# Editing a minibinder against a fibronectin type III domain-containing protein

The target, from a Bacteroidota fibronectin type III domain-containing protein: MNVPGNNLGLSEVRVFGKGYGEKPSQVKGFDVNRQTDRRDVGFSWKPVKGAQGYNIRWGIAPDKLYQSWLLYEVDDHFMRNLDRDTKYYFTIEAFNENGISEKSEIVEVR

The starting design, a 90-residue minibinder: MKRLTVEFRIPKNESFSDLEEVMRKADRLLIRFIFRVLKRMNAASIIQMSVREEDDYVIITFTHEFKNISEEELKKIREKLLAYLEEFLQ

Backbone model:
Amino acid sequence: MNVPGNNLGLSEVRVFGKGYGEKPSQVKGFDVNRQTDRRDVGFSWKPVKGAQGYNIRWGIAPDKLYQSWLLYEVDDHFMRNLDRDTKYYFTIEAFNENGISEKSEIVEVR
Amino acid sequence: MKRLTVEFRIPKNESFSDLEEVMRKADRLLIRFIFRVLKRMNAASIIQMSVREEDDYVIITFTHEFKNISEEELKKIREKLLAYLEEFLQ
């Protein structure tokens, strides 16, 4: 069994160690739409490079977003059991191991 | 699919009087939990969280849904989540 004595792995690691991961950028194209059953809403957005999940914050006023719907490695873009006639406000953040993006603009859903 | 719901009732204090701050702290904790625990178990999940006030308490509710874990793995996740939440609430 030969083990290299020149420690090539350490040299490569030092060069590679300068590359830090970055948090995801802000989500764009975030849309929220009532479905045929108005108690349901669907979501769509442009996927963010490097994101591992998304956090949808929502509530009954732009300054009262006290609900969170964290999606980790799932394709579920659909929320049920909302009140059919209440206005809701939604925003979305992308996240990965390096951090959380700035939130999107807030979307009002009638 | 397996489901875990946890609810905390926390007396209001300097750390738990601003619901927006509570939401931000909880979001950061849950994301840390995702990468420290769920990623290592390959557990895709949906986490619903809400924060509200009732009298002199802040109520935090978490509902976790998991797609591909065993009952034994769910028990481990529950124990770890409760430990994380207790640390957070100190």

The site had two adjoining parts. The binder's second strand paired with the target's backbone from Tyr66 to Tyr72. Its first helix lay across a patch formed by the target's Leu70, Tyr72, Phe95 and Ile100, bordered by the polar Asn55, Arg57, Glu93 and Glu97.

All structures and outcomes here were computed, and none was checked by experiment. Edited residues always belong to the binder, and the residues they touch belong to the target.

## Round 1

Phe35 was changed to Tyr, Lys39 to Leu and Ile47 to Met. From the helix, Phe35 had touched Gln52, Tyr72, Phe95, Asn96 and Glu97, and Lys39 had formed a salt bridge with Glu97. Strand residue Ile47 had paired with Leu70.

The predicted effect on binding was unfavorable, so the starting design stayed. Tyr35 hydrogen-bonded to the Glu97 backbone but left Tyr72 and Phe95. Leu39 reached Tyr72 without replacing the salt bridge, while Met47 kept the pairing. The lost aromatic packing and charge pair were plausible causes.

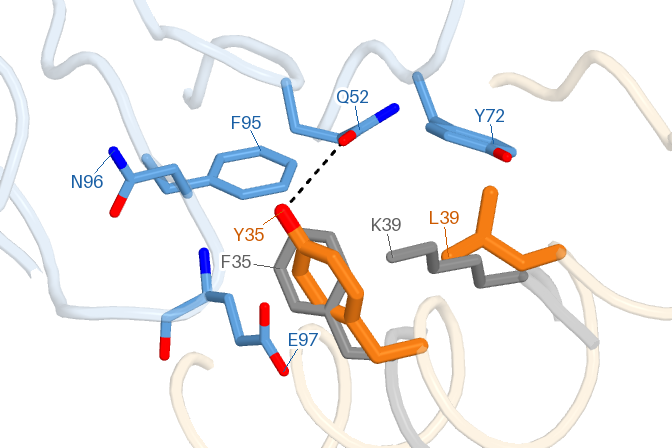
Phe35 to Tyr and Lys39 to Leu near target Tyr72, Phe95 and Glu97, with old side chains gray, new ones orange and target residues blue. These views use one predicted model apiece and draw its polar contacts as dashes; the text goes by what most predictions agree on, which may be fewer bonds.

## Round 2

Lys39 was changed to Phe, Gln48 to Trp and Ser50 to Met. Lys39 had been paired with Glu97. On the strand, Gln48 had rested on Trp69, and Ser50 had grazed Tyr66 and Gln67.

The model suggested that these edits left affinity lower than before, and they were dropped. Trp48 stayed on Trp69 and Met50 packed against Gln67, but Phe39 scarcely reached the target. Salt bridges from binder Lys39 to Glu97 and binder Asp27 to Arg57 disappeared, as in round 1, which may explain the loss.

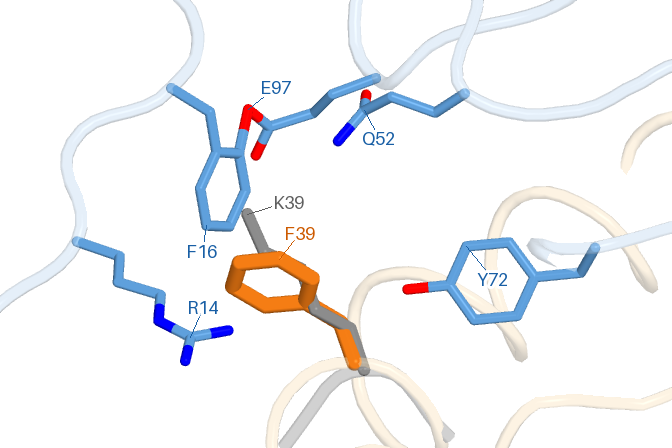
Lys39 to Phe, with target Gln52, Tyr72 and Glu97.

## Round 3

Ile31 was changed to Arg, Ile46 to Thr and Met49 to Gln. Helix residue Ile31 had covered Leu70, Phe95 and Ile100. On the strand, Ile46 had touched Trp69, Leu71, Val74 and Asp76, and Met49 had paired with Ser68.

After these edits, predicted affinity was level with the best design so far, which stayed. Arg31 left Leu70 but still lay on Phe95 and Ile100 and bonded to the Asn96 backbone. Its long hydrocarbon stem probably stood in for isoleucine. Thr46 kept only Trp69 and Leu71, and Gln49 kept the backbone bond.

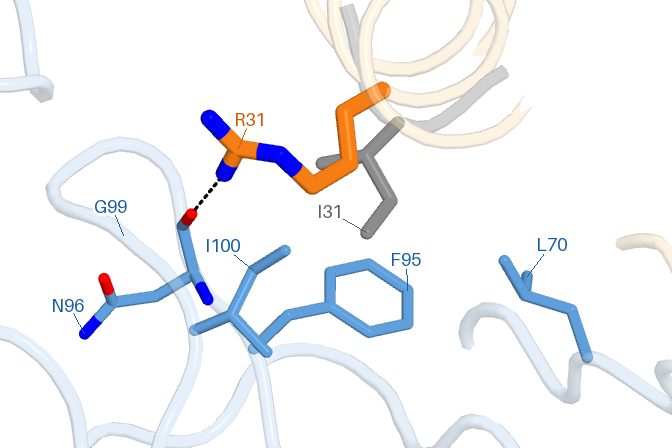
Ile31 to Arg, with target Leu70, Phe95, Asn96 and Ile100.

## Round 4

Ile34 was changed to Leu, Gln48 to Lys and Met49 to Ile. Helix residue Ile34 had packed against Tyr72 and Phe95, Gln48 against Trp69, and Met49 against Ser68.

What these edits produced was essentially unaltered predicted binding, and none was kept. Each new residue retained its predecessor's partners. Leucine offered similar nonpolar bulk, and strand pairing, which uses the backbone, can often accommodate different side chains.

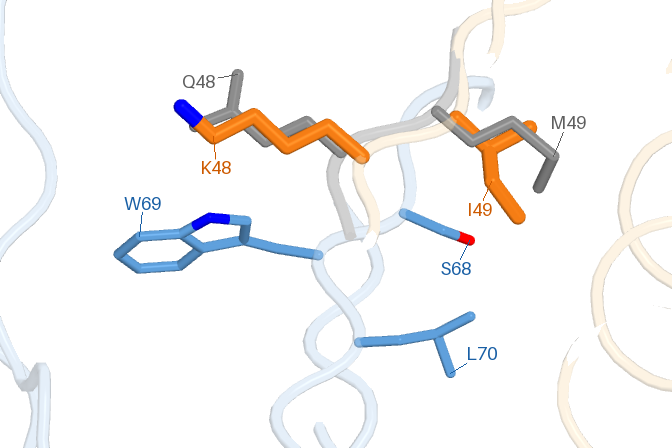
Met49 to Ile and Gln48 to Lys, with target Ser68, Trp69 and Leu70.

## Round 5

Arg24, a helix residue with no steady target contact, was changed to Glu.

Modelled binding held steady, and the edit was not adopted. Glu24 formed salt bridges with Arg57 and Lys103. Such pairs may gain little when the charges are already well solvated by water.

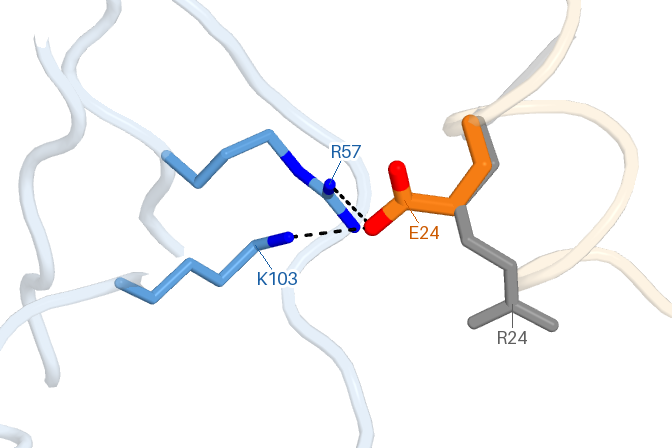
Arg24 to Glu, with target Arg57 and Lys103.

## Round 6

Asp27 was changed to Asn. This helix residue had hydrogen-bonded to Asn55 and Ser68 and formed a salt bridge with Arg57, but had also sat near the negatively charged Glu93.

The predicted effect was favorable for binding, and this became the best design so far. Asn27 kept both hydrogen bonds while shedding the salt bridge and the like-charge encounter. A neutral amide probably suited the spot because it avoided repulsion and cost less to remove from water.

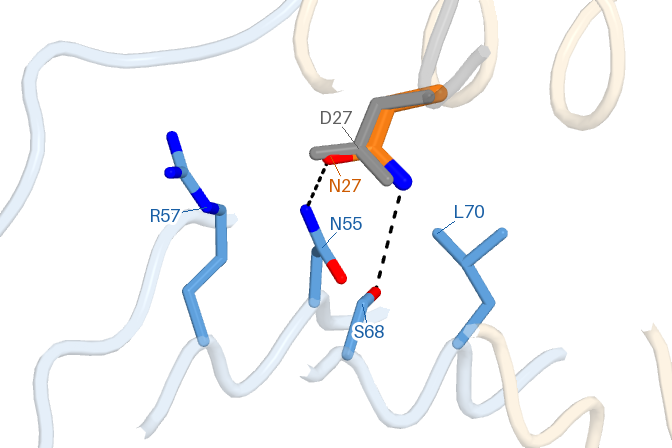
Asp27 to Asn, with target Asn55, Arg57 and Ser68.

## Round 7

Glu20 was changed to Leu, Ser45 to Val and Ile46 to Ser. Helix residue Glu20 had formed a salt bridge with Arg57. Ser45 had paired with the Tyr72 backbone, and Ile46 had touched Trp69, Leu71 and Val74.

The model suggested higher affinity than before, and all three edits were carried forward. Leu20 packed against Leu65 and Tyr66, Val45 kept the pairing, and Ser46 touched only Trp69. New nonpolar packing and valine's preference for strands could both have helped, although neither was tested alone.

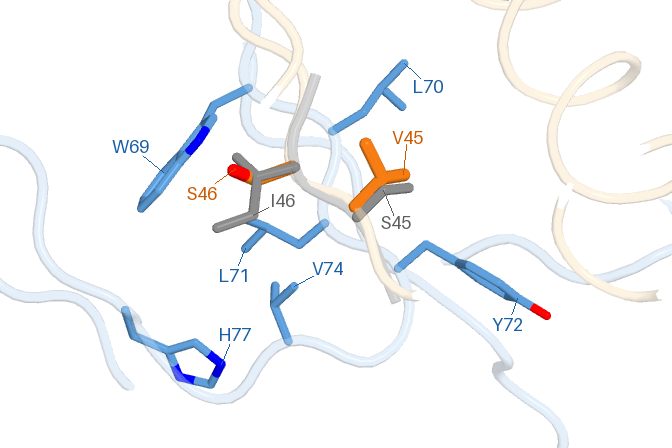
Ile46 to Ser and Ser45 to Val, with target Trp69, Leu71, Tyr72 and Val74.

## Round 8

Ser46 was changed to Gly, Met49 to Ile and Ser50 to Gly, all on the strand. Ser46 had touched Trp69, Met49 had paired with Ser68, and Ser50 had brushed Tyr66 and Gln67.

After these edits, the binder showed a predicted loss in affinity, so they were discarded. Ile49 packed on Ser68 and Leu70, but Gly46 left Trp69. Elsewhere, binder Phe35 lost Tyr72 and binder Lys39 lost its salt bridge. Since Ile49 had been tolerated in round 4, the flexible glycines were the likelier cause, perhaps by loosening the strand.

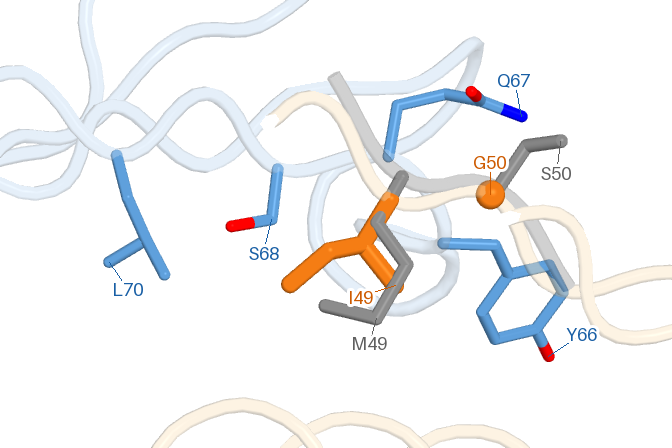
Met49 to Ile and Ser50 to Gly, with target Tyr66, Gln67, Ser68 and Leu70.

## Round 9

Met23 was changed to Ala, Ala44 to Lys and Met49 to Gln. Helix residue Met23 had rested on Tyr66 and Gln67, loop residue Ala44 had touched Glu73, and Met49 had paired with Ser68.

What these edits produced was tighter predicted binding, and all were adopted. Ala23 touched only Tyr66, Lys44 stayed against Glu73, and Gln49 both paired with and packed on Ser68. Binder Val45 gained packing on Tyr72, binder Ser50 bonded to Gln67, and the backbone bond from binder Val51 moved from Tyr66 to Gln67. Removing methionine bulk may have let the strand settle differently, but no single edit could be credited.

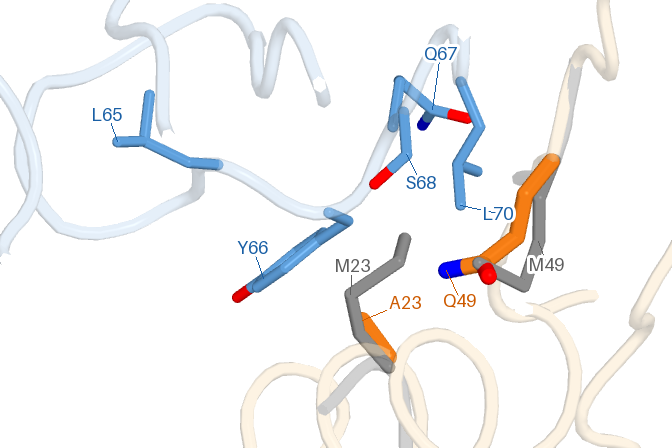
Met49 to Gln and Met23 to Ala, with target Tyr66, Gln67 and Ser68.

## Round 10

Leu20 was changed to Phe, Phe35 to Met and Gln48 to Pro. Leu20 had touched Tyr66, Phe35 had lain among Gln52, Tyr72, Phe95, Asn96 and Glu97, and Gln48 had rested on Trp69.

Modelled binding dropped, and the edits were set aside. Phe20 and Pro48 kept their partners, but Met35 lost Tyr72 and binder Ser50 lost its bond to Gln67. The missing aromatic ring may have mattered, as may proline, which lacks a backbone NH and tends to distort strands.

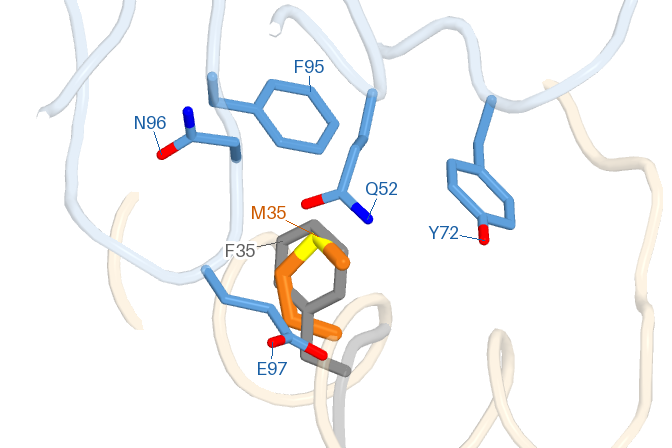
Phe35 to Met, with target Gln52, Tyr72, Phe95 and Glu97.

## Round 11

Ser17 was changed to Asn, Leu29 to Val and Lys44 to Ala. Ser17, in a loop, and Leu29, in the helix, had made no lasting target contact. Lys44 had touched Glu73.

The predicted effect was neutral for binding, and nothing was carried forward. Asn17 and Val29 stayed clear of the target, and Ala44 still touched Glu73. The lysine's charge therefore seemed to have contributed little in round 9.

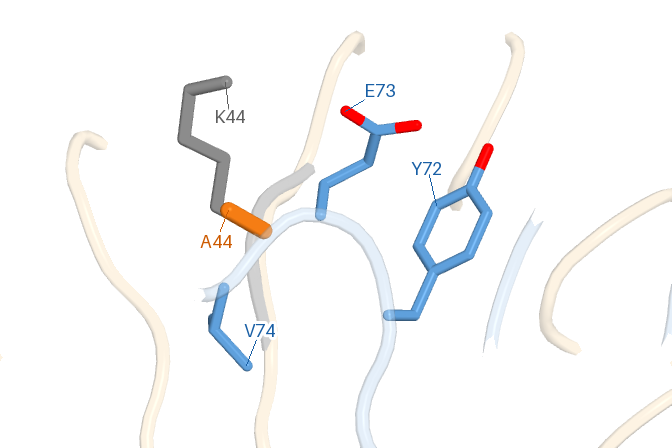
Lys44 to Ala, with target Tyr72, Glu73 and Val74.

## Round 12

Ala23 was changed to Gly, Val45 to Leu and Ser50 to Asn. Ala23 had touched Tyr66, Val45 had paired with and packed on Tyr72, and Ser50 had bonded to Gln67.

The model suggested that affinity stayed about where it was, so the edits were not kept. Gly23 lost its contact, Leu45 behaved like valine, and Asn50 kept the bond while adding packing on Gln67. Preserving the strand's chemistry was apparently enough.

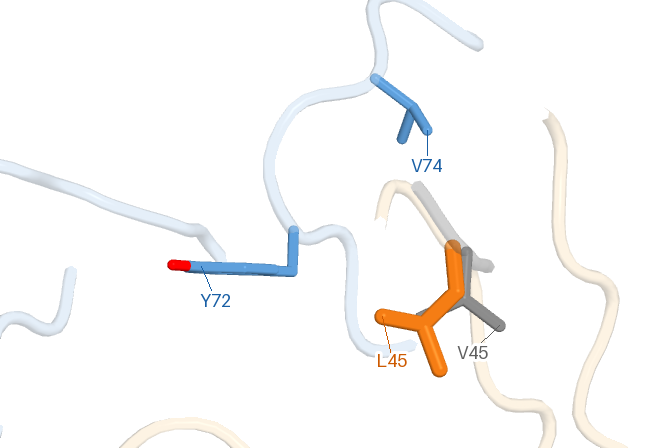
Val45 to Leu, with target Tyr72 and Val74.

## Round 13

Leu19 was changed to Ile, Ala23 to Ser and Leu30 to Lys, all in the helix. Leu19 and Ala23 had touched Tyr66, and Leu30 had packed against Leu70.

After these edits, predicted affinity matched that of the best design so far, which was retained. All three contacts survived, and Ser23 and Lys30 added hydrogen bonds to the Tyr66 backbone and to Ser68, respectively. Binder Ser50 lost its bond to Gln67, so gains and losses may have cancelled.

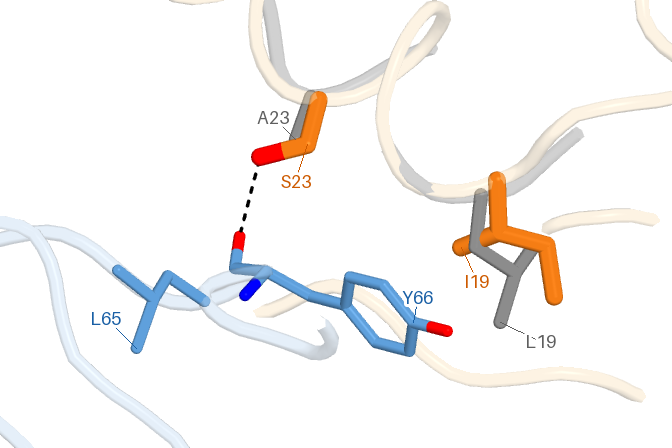
Ala23 to Ser and Leu19 to Ile, with target Leu65 and Tyr66.

## Round 14

Phe35 was changed to Trp, Ala43 to Gly and Gln49 to Met. Phe35 had nestled against Tyr72, Phe95 and their neighbors, loop residue Ala43 had grazed Tyr72 and Glu73, and Gln49 had paired with Ser68.

What these edits produced was far weaker predicted binding, and they were dropped. The binder shifted, and Trp35 touched Phe16, Gln52 and Glu97 but neither Tyr72 nor Phe95. Binder Ile34 also left Phe95, and binder Lys39 lost its salt bridge. Gly43 still grazed Tyr72, and Met49 kept Ser68. The larger ring probably did not fit, although it was not tested alone.

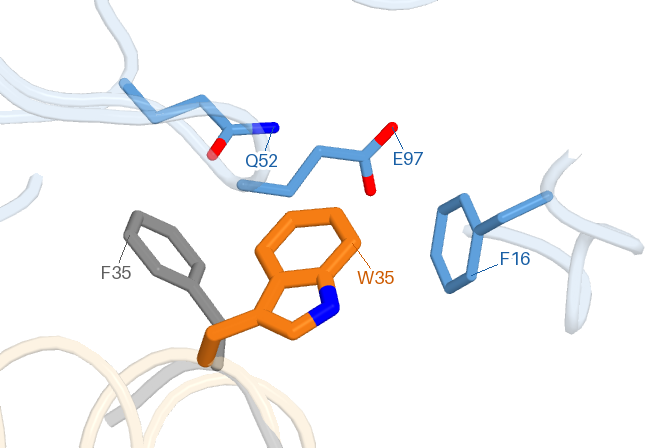
Phe35 to Trp, with target Phe16, Gln52 and Glu97, and the old binder overlaid on the new pose.

## Round 15

Ile31 was changed to Thr, Ile34 to Arg and Gln49 to Arg. The isoleucines had together covered Leu70, Tyr72, Phe95 and Ile100, and Gln49 had lain against Ser68.

Modelled binding fell sharply, and the edits were discarded. The model could not place the binder with confidence, so no new contacts could be read. Position 31 had accepted a long arginine earlier, but a short threonine combined with a charge at 34 may have left the nonpolar patch poorly covered. Arg49 could also have contributed.

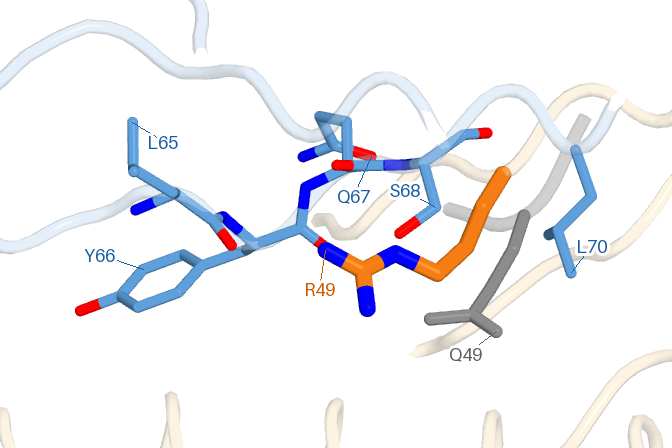
Gln49 to Arg near target Tyr66, Ser68 and Leu70, with the variant overlaid on the earlier design's pose.

## Round 16

Lys44 was changed to Ala, Lys67 to Pro and Glu71 to Asp. Lys44 had touched Glu73, and loop residue Lys67 had touched Val74 and formed a salt bridge with Asp76. Glu71, in the second helix, had made no steady contact.

The predicted effect on binding was neutral, and the edits were not adopted. Ala44 kept Glu73, Pro67 kept Val74, and Asp71 stayed away from the target. The salt bridge to Asp76 appeared dispensable.

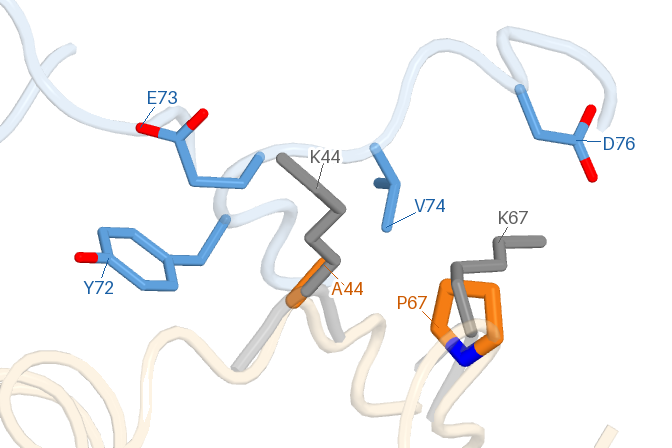
Lys44 to Ala and Lys67 to Pro, with target Glu73, Val74 and Asp76.

## The best design

The design from round 9 was the best overall: MKRLTVEFRIPKNESFSDLLEVARKANRLLIRFIFRVLKRMNAKVSIQQSVREEDDYVIITFTHEFKNISEEELKKIREKLLAYLEEFLQ

It carried Glu20 to Leu, Met23 to Ala, Asp27 to Asn, Ala44 to Lys, Ser45 to Val, Ile46 to Ser and Met49 to Gln. It was predicted to bind far better than the starting design, with a confidently modelled interface.

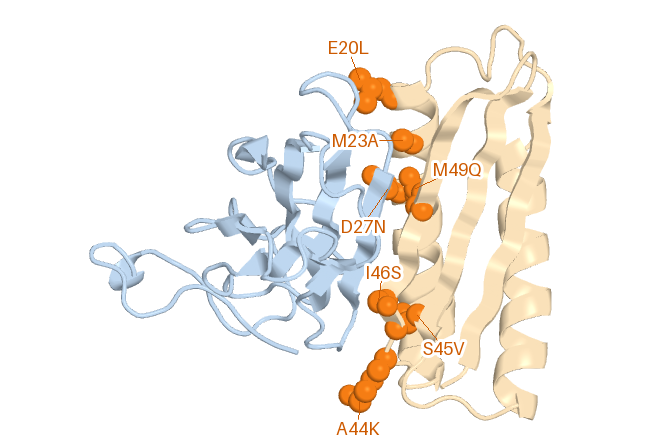
The final complex, with the target pale blue, the binder pale orange and side chains that differ from the start as orange spheres.

## What this target wants

The predictions favored a binder strand, positions 45 to 51, paired with the target's Gln67 to Tyr72. Designs fared well with Val or Leu at 45, Gln at 49 and Ser or Asn at 50, and worse when the strand carried glycines or proline.

On the binder's helix, the predictions favored Phe35 against the target's Tyr72 and Phe95, supported by side chains with ample hydrocarbon at 31 and 34, and Lys39 paired with target Glu97. Every variant replacing Phe35 or Lys39 fared worse, though always alongside other edits, and making 31 and 34 polar together also looked best avoided. Leu20 and a small residue at 23 suited the area around target Tyr66.

The clearest single preference was for neutral Asn over Asp at binder position 27, bonding to the target's Asn55 and Ser68 without placing a negative charge near its Glu93. Charge changes at binder positions 24, 44 and 67 made little predicted difference.